A phenylalanine on one of the target's helices sits in the middle of this site, with an oily patch to one side and acidic side chains nearby. The target is a helix-turn-helix domain-containing protein from Chloroflexota, and the binder is a 77-residue, three-helix minibinder. Every structure and binding outcome here is computed, not measured.

Target: MATTDSKLLGISKAAKILGVHPLTLRSWAEKGYIPHYKTPGGHRRFKEGDLRAFLAEMNQDGAAPTPESLAHQAIQREINAPSARKAMMAQPVRQMEISRDQRDRMRSTGQEMLELAIQYTANKSAENALEQARAIGRTYGVFSRRNGLSLSETVATFNFFRDTIVEAILDPAANITGLDASTPQVYHRLNHFFNDVLLTAVQAAEEK

Starting binder: MTEIEKLQQEIGSSLVKLRAKAFSLPPEDREKLGKQVEALLDDSILFLYEKAGSNEKDIESVNSFAKVMKIFFAMIF

Modelled complex:
Amino acid sequence: MATTDSKLLGISKAAKILGVHPLTLRSWAEKGYIPHYKTPGGHRRFKEGDLRAFLAEMNQDGAAPTPESLAHQAIQREINAPSARKAMMAQPVRQMEISRDQRDRMRSTGQEMLELAIQYTANKSAENALEQARAIGRTYGVFSRRNGLSLSETVATFNFFRDTIVEAILDPAANITGLDASTPQVYHRLNHFFNDVLLTAVQAAEEK
Amino acid sequence: MTEIEKLQQEIGSSLVKLRAKAFSLPPEDREKLGKQVEALLDDSILFLYEKAGSNEKDIESVNSFAKVMKIFFAMIF
């Protein structure tokens, strides 16, 4: 049996097979979305079979992969690695227990923060929106200290949440604000809003 | 940056992007997505513990990341 499906391709040829720019493929490979191998000289190589499998996944919907589908695939590949399967069976899961009621309250609070960010960005009752957001920030800061988060963990959690809201508001396809997301005022107001709330949360987390 | 730190950044960034792109989903569809993503996140955290092995610094890093991700996930799903 010939093993032509084990042929290794350089980034330019691999990118042509996928129909993307070589820099796009490099980014996907760096992010772990597609399997690759490095030569001793540091050059990326791709198996033709892996490219064909990836292309087949891309074409299931008749569209280019979304960040969400790429994230799912990357996570799934890491989970399905043989060593990961063994570890999952051998080690207890280390997870913080959050009750359904706490999860519902946290989700509701997260949705409230999104709505306040939209109000502030639209300059609709903006001072009131920011004060309410500060109150949420203080509650989060107290919560994080009570649950033993370090300041770096408190900030990291806040920043993941901030990035989610900012990305959603600035996505012109989503248009959740009704505002022109390309306006520099929108960007500057979002930064001011979240920087203020973050400072408030950190101050609350530091209090004795 | 260590391999574990790179994986942590990819998991976090992917969750951010997935939630932002799914923002307009109806509540029922968002809840279904959340259950699927939570299972994948839990499995990814287990995988990170496997990568850490017995390395105390890496285990501490994964413990911290798991706390952050659990709270973040609860805020957005």

That phenylalanine is the target's Phe160. Each variant is compared with the parent sequence, meaning the best design so far.

The first edit is Leu46Val, in binder helix 2, where the leucine has no lasting target contact. Basically, it pushes predicted binding downward. The valine meets the target's Ala84 and Met88 as the binder shifts, so the contacts don't explain the loss. Valine's weaker preference for helices may contribute.

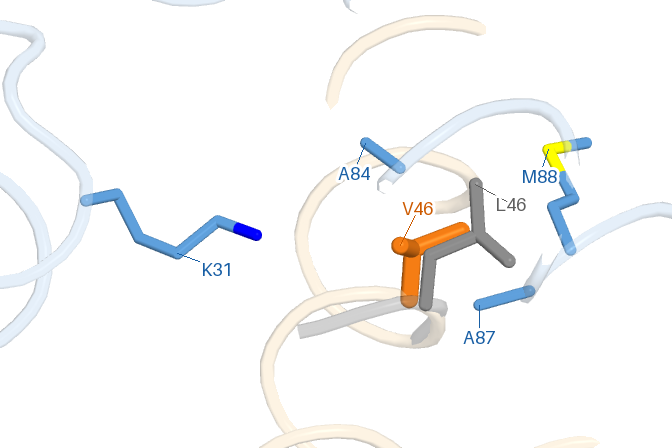
Leu46Val near target Ala84 and Met88, with the old binder overlaid on the new pose, the old side chain gray, the new one orange and target residues blue. Only one of the repeated predictions is pictured each time, with dashes for its possible hydrogen bonds; the text goes by what most predictions agree on, which may be fewer bonds.

Next come Ser44Lys, Phe72Ile and Ile76Val. Ser44 in helix 2 grazes the target's Ile79, while in helix 3 Phe72 rests against Phe160 and Phe161, and Ile76 brushes Phe161 and Thr164. This variant is predicted to bind far worse. No reliable bound structure emerges. Removing a ring from an aromatic cluster is a plausible cause, though the edits can't be separated.

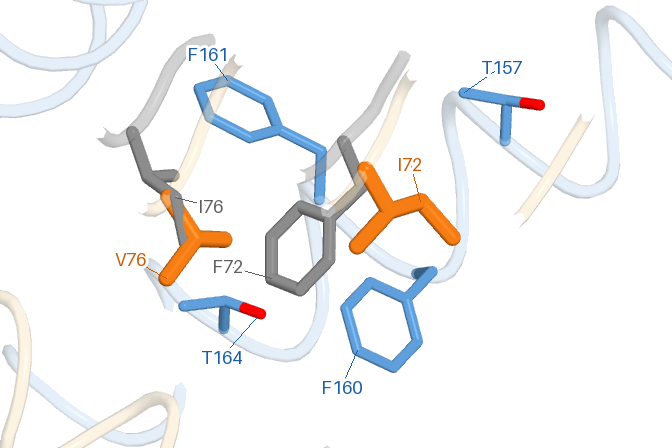
Phe72Ile and Ile76Val with target Thr157, Phe160, Phe161 and Thr164.

Val68Lys changes a helix 3 residue nestled among the target's Glu153, Ala156, Thr157 and Phe160. Taken on its own, it appears to strongly disfavor modelled binding. The binder has no dependable placement. Even with Glu153 nearby, a long, charged side chain probably can't fit this snug spot or stay hydrated there.

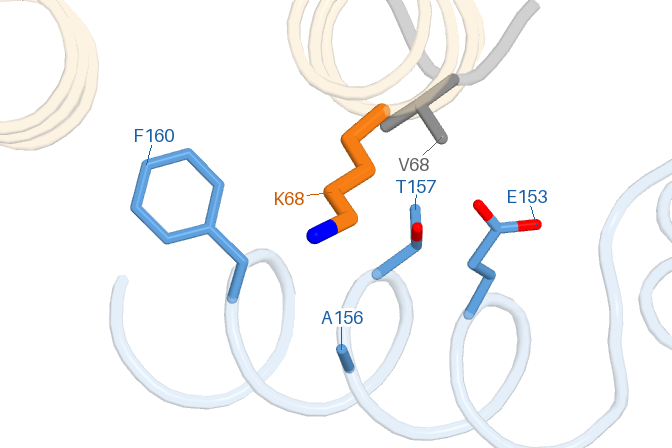
Val68Lys with target Glu153, Ala156, Thr157 and Phe160.

Val16His replaces a helix 1 valine lying against the target's Phe160, Asp163 and Thr164. The prediction for this edit is very unfavorable. Histidine hydrogen-bonds to Thr164 and Glu167 but leaves Phe160. The binder moves, its Ala20 losing Glu167 and Ala168 and its Met75 losing Thr157. The new bonds apparently don't pay for the disrupted packing.

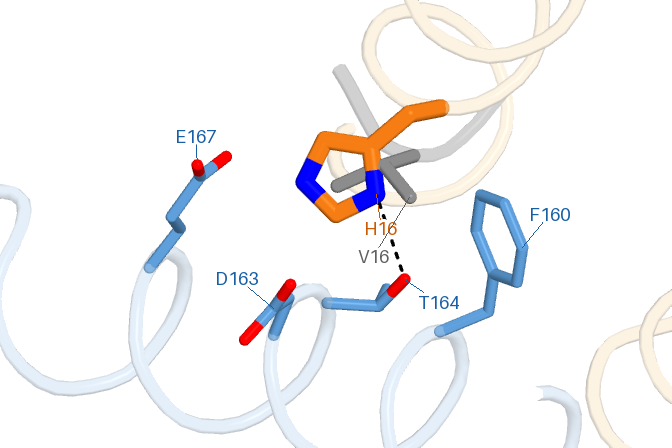
Val16His with target Phe160, Asp163, Thr164 and Glu167, the old binder overlaid on the new pose.

The binder is next altered by Lys70Tyr, at a helix 3 position touching the target's loop residue Gln95. Its predicted grip is thereby tightened, and this becomes the parent sequence. Tyrosine only skims Ile98, but the binder resettles and its Glu50 reaches Ala84. The benefit may come from that reseating, since the ring's own contact explains little.

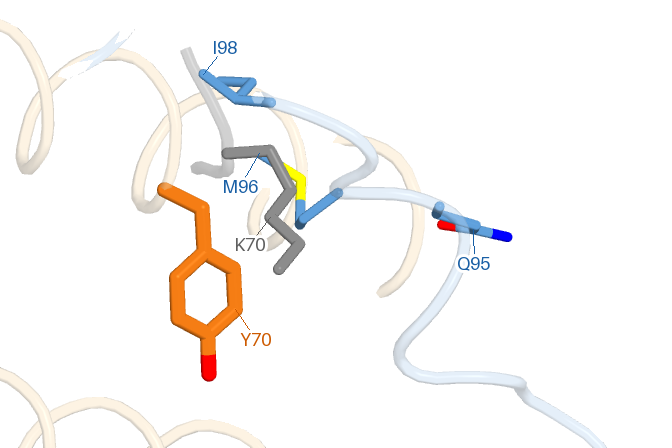
Lys70Tyr with target Gln95, Met96 and Ile98.

Leu33Tyr, Ala66Lys and Ala74Tyr arrive together. Leu33 in helix 2 and Ala66 in helix 3 have no regular target partners, while Ala74 touches Met106 and forms a backbone hydrogen bond with Arg107. Basically, the set pushes predicted binding downward. Tyr33 stays unengaged, Lys66 reaches Gln95, and Tyr74 meets Ile98, Arg103 and Met106. The backbone bond disappears, and the binder's Met75 slips off Thr157. Bulk at position 74 may be prying the helix away.

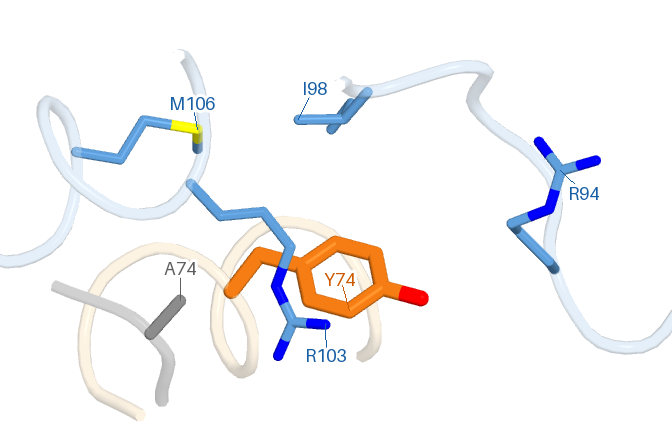
Ala74Tyr with target Arg94, Ile98, Arg103 and Met106.

Then come Lys17Arg, Phe23Leu and Glu50Arg. In helix 1, Lys17 grazes the target's Glu167 and Phe23 lies against Leu114 and Ala168, while Glu50 in helix 2 touches Ala84. The variant is expected to bind far worse. In a shifted complex, Arg17 skims Glu68 and Glu167, Leu23 touches Thr164 and Ala168 but misses Leu114, and Arg50 has no stable partner. The shorter hydrophobic reach at 23 and the charge reversal at 50 are both suspects.

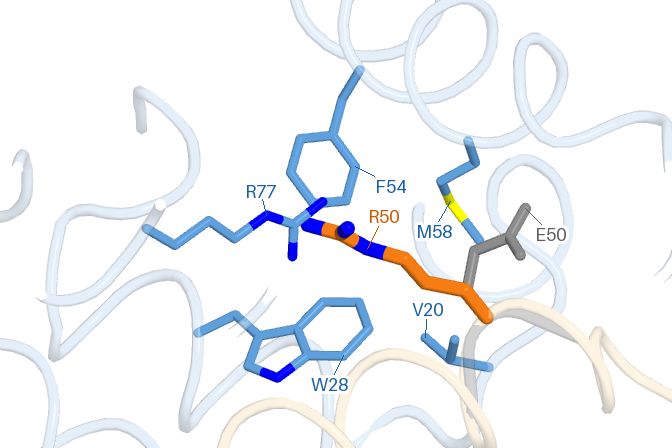
Glu50Arg with target Val20, Trp28, Phe54, Met58 and Arg77, the old binder overlaid on the new pose.

Asn63Ser, Tyr70Lys and Phe73Tyr change helix 3 residues that lightly touch the target's Gln95, Ile98 and Arg103, respectively. Taken together, they appear to strongly disfavor predicted binding. Ser63 loses its contact, the other two keep theirs, and the binder moves, again separating its Met75 from Thr157. Undoing the helpful Lys70Tyr probably accounts for part of the drop.

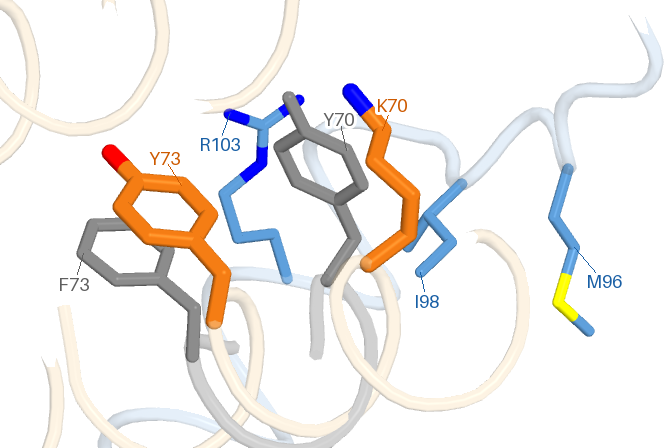
Tyr70Lys and Phe73Tyr with target Met96, Ile98 and Arg103.

Another variant combines Phe47Tyr, Phe73Glu and Met75Lys. Phe47 in helix 2 leans on the target's Glu78, Phe73 skims Arg103, and Met75 tucks against Tyr140, Thr157 and Phe161. The computed verdict is very unfavorable. The binder docks differently, and none of the new residues holds a contact. The cost of burying lysine in methionine's largely aromatic pocket is a likely reason, though it isn't tested alone.

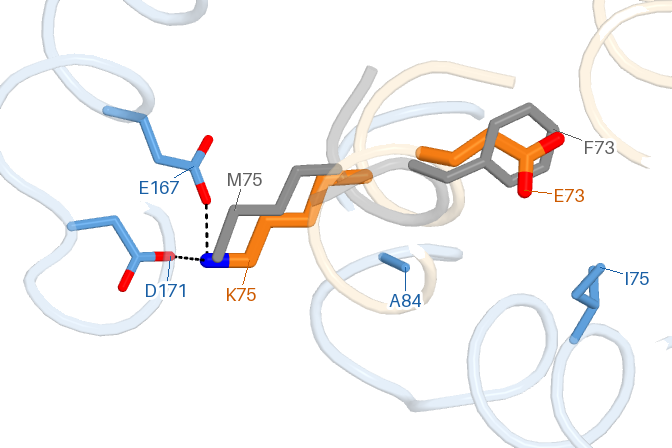
Met75Lys and Phe73Glu with target Ile75, Ala84, Glu167 and Asp171, the old binder overlaid on the new pose.

Now the binder is altered by Ser14Arg, Arg19Phe and Ala66Lys. Ser14 in helix 1 and Ala66 have no consistent contacts, and Arg19, also in helix 1, rests on the target's Thr164. The predicted grip is thereby tightened, and all three edits join Tyr70 in the parent sequence. Arg14 lies against Ile75, Phe19 just brushes Thr164, and Lys66 reaches Val93 and Arg94. As the binder adjusts, its Phe23 gains Ile165 and its Arg30 hydrogen-bonds to Gln111. The long hydrocarbon stems of arginine and lysine may extend the interface while their charges stay in water. No single edit can take the credit, and Ala66Lys also appears in an earlier losing set.

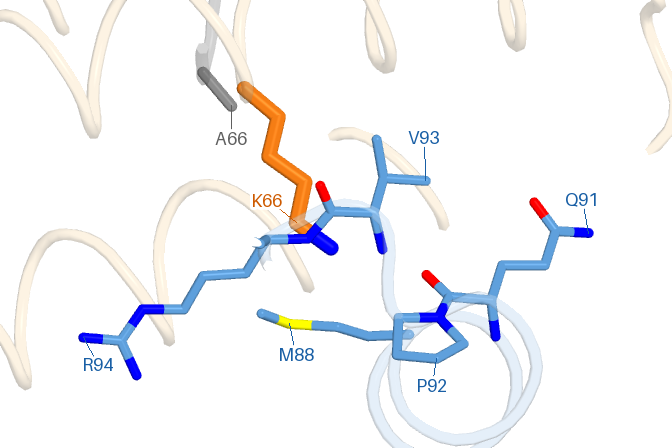
Ala66Lys with target Met88, Gln91, Pro92, Val93 and Arg94.

Ala39Lys changes a helix 2 residue with no persistent target contact. Basically, it leaves predicted binding about where it is, so the parent sequence stays. Lysine finds no partner either, probably because it faces solvent. The binder's Glu50 loses Ala84 at no evident cost.

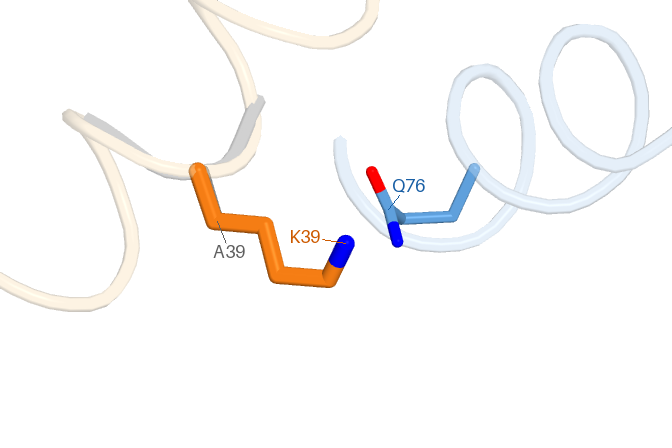
Ala39Lys near target Gln76, the old binder overlaid on the new pose.

Gly12Phe adds a ring in helix 1, where glycine only just reaches the target's Phe160. The Gly12Phe variant is predicted to bind far worse. The ring meets Phe160 and Asp163, and the binder's Phe19 settles onto Thr164, but its Val16 loses Phe160 and its Ile71 loses Phe143. The newcomer seems to act as a wedge, displacing better-fitting contacts.

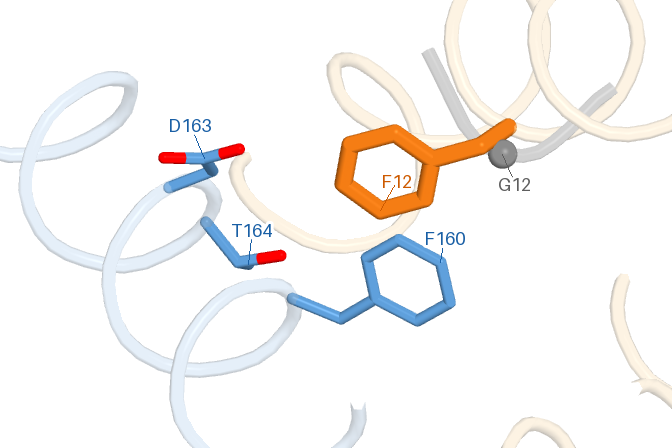
Gly12Phe with target Phe160, Asp163 and Thr164, the old binder overlaid on the new pose.

Val16Leu, Tyr49Phe and Lys67Arg come as a set. Val16 touches the target's Phe160, Asp163 and Thr164, and Tyr49 in helix 2 touches Met88. Lys67 in helix 3 runs along Met96 and Leu149 and forms a salt bridge with Glu153. Together, the edits appear to strongly disfavor modelled binding. Leu16 swaps Phe160 for Glu167, Phe49 moves to Val93, and Arg67 keeps the salt bridge but loses Leu149. The binder's Met75 also leaves Thr157. Leucine's pattern resembles histidine's, suggesting that position 16 has little spare room, polar or not.

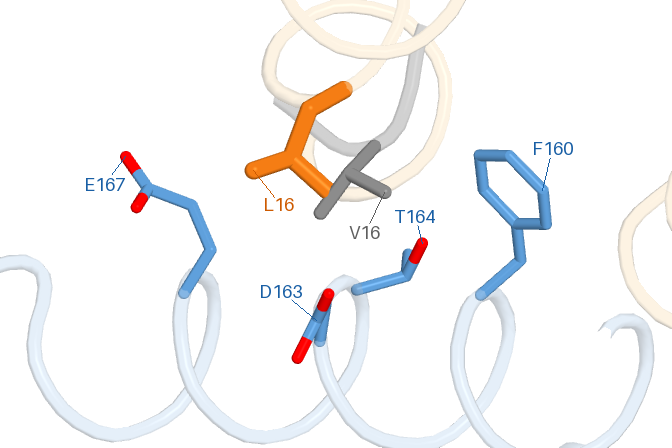
Val16Leu with target Phe160, Asp163, Thr164 and Glu167.

Phe23Lys, Phe47Lys and Ile71Phe change three interface residues. Phe23 spans the target's Gln111, Leu114, Thr164, Ile165 and Ala168, Phe47 covers Glu78 and Ile79, and Ile71 in helix 3 fits among Met96, Phe143, Leu149 and Thr157. The predicted effect is very unfavorable. No trustworthy complex forms. Charges replacing the two rings, or crowding at 71, could each be responsible.

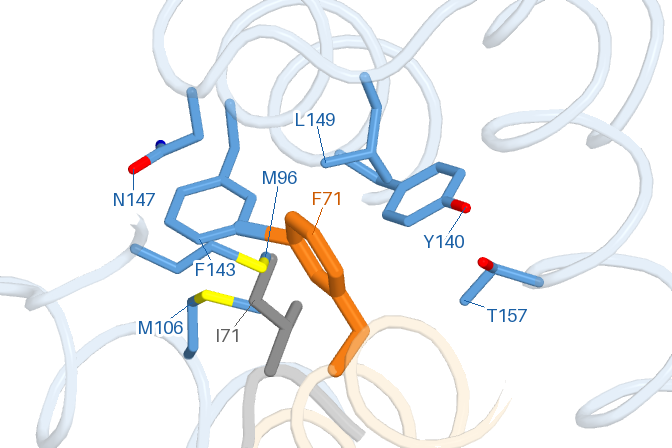
Ile71Phe with target Met96, Met106, Tyr140, Phe143, Asn147, Leu149 and Thr157.

The binder is also altered by Glu10Gln, at a helix 1 position with no regular target partner. Its predicted grip is kept about as it is, and the edit isn't adopted. Glutamine stays unengaged too, so this charge seems unimportant. The binder shifts, with its Tyr70 gaining Val93 and its Glu50 losing Ala84.

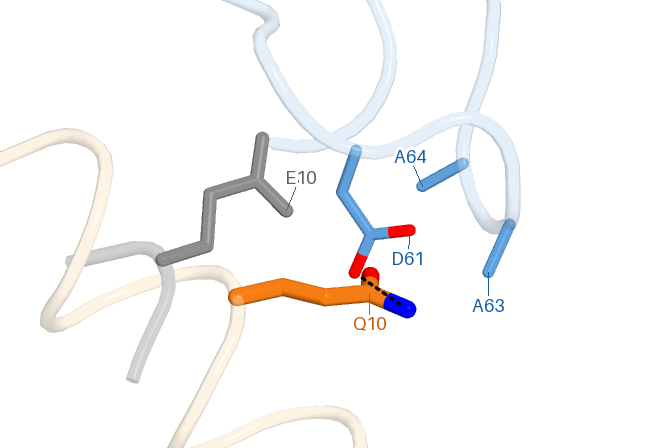
Glu10Gln with target Asp61, Ala63 and Ala64.

The best design overall carries Ser14Arg, Arg19Phe, Ala66Lys and Lys70Tyr. It is predicted to bind far better than the start, with a confidently modelled interface.

Final binder: MTEIEKLQQEIGSRLVKLFAKAFSLPPEDREKLGKQVEALLDDSILFLYEKAGSNEKDIESVNSFKKVMYIFFAMIF

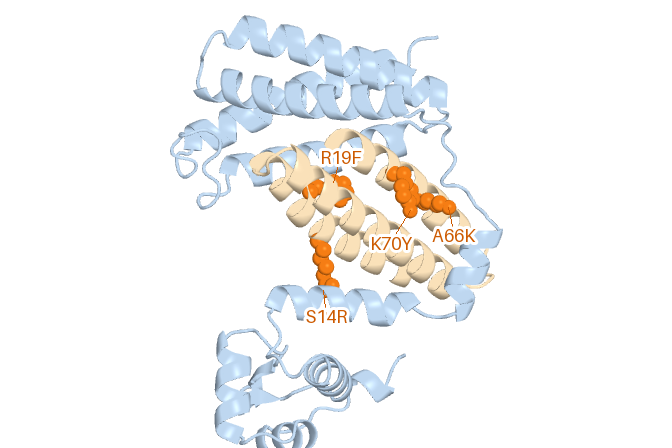
The final complex, with the target pale blue, the binder pale orange and side chains that differ from the start as orange spheres.

For this target, the predictions favor a close hydrophobic fit around its Phe160. The clearest evidence is for compact valines at binder positions 16 and 68 and for keeping position 12 small. Grouped edits also suggest keeping Phe72 against the target's Phe160 and Phe161, Met75 by Tyr140 and Thr157, Ile71 by Phe143, Phe23 by Leu114 and Phe47 by Ile79. A small Ala74 goes with the backbone bond to the target's Arg107, while the binder's Ser64 and Lys67 give Glu153 its polar partners.

The predicted gains come around the rim, from tyrosine at binder position 70 and the combination of Arg14, Phe19 and Lys66. Positions 10 and 39 tolerate the polar swaps tried. Avoid burying charges or adding bulk in the center, even when it brings new contacts or hydrogen bonds, and be wary of any edit that pulls the binder's Val16 off Phe160 or its Met75 off Thr157.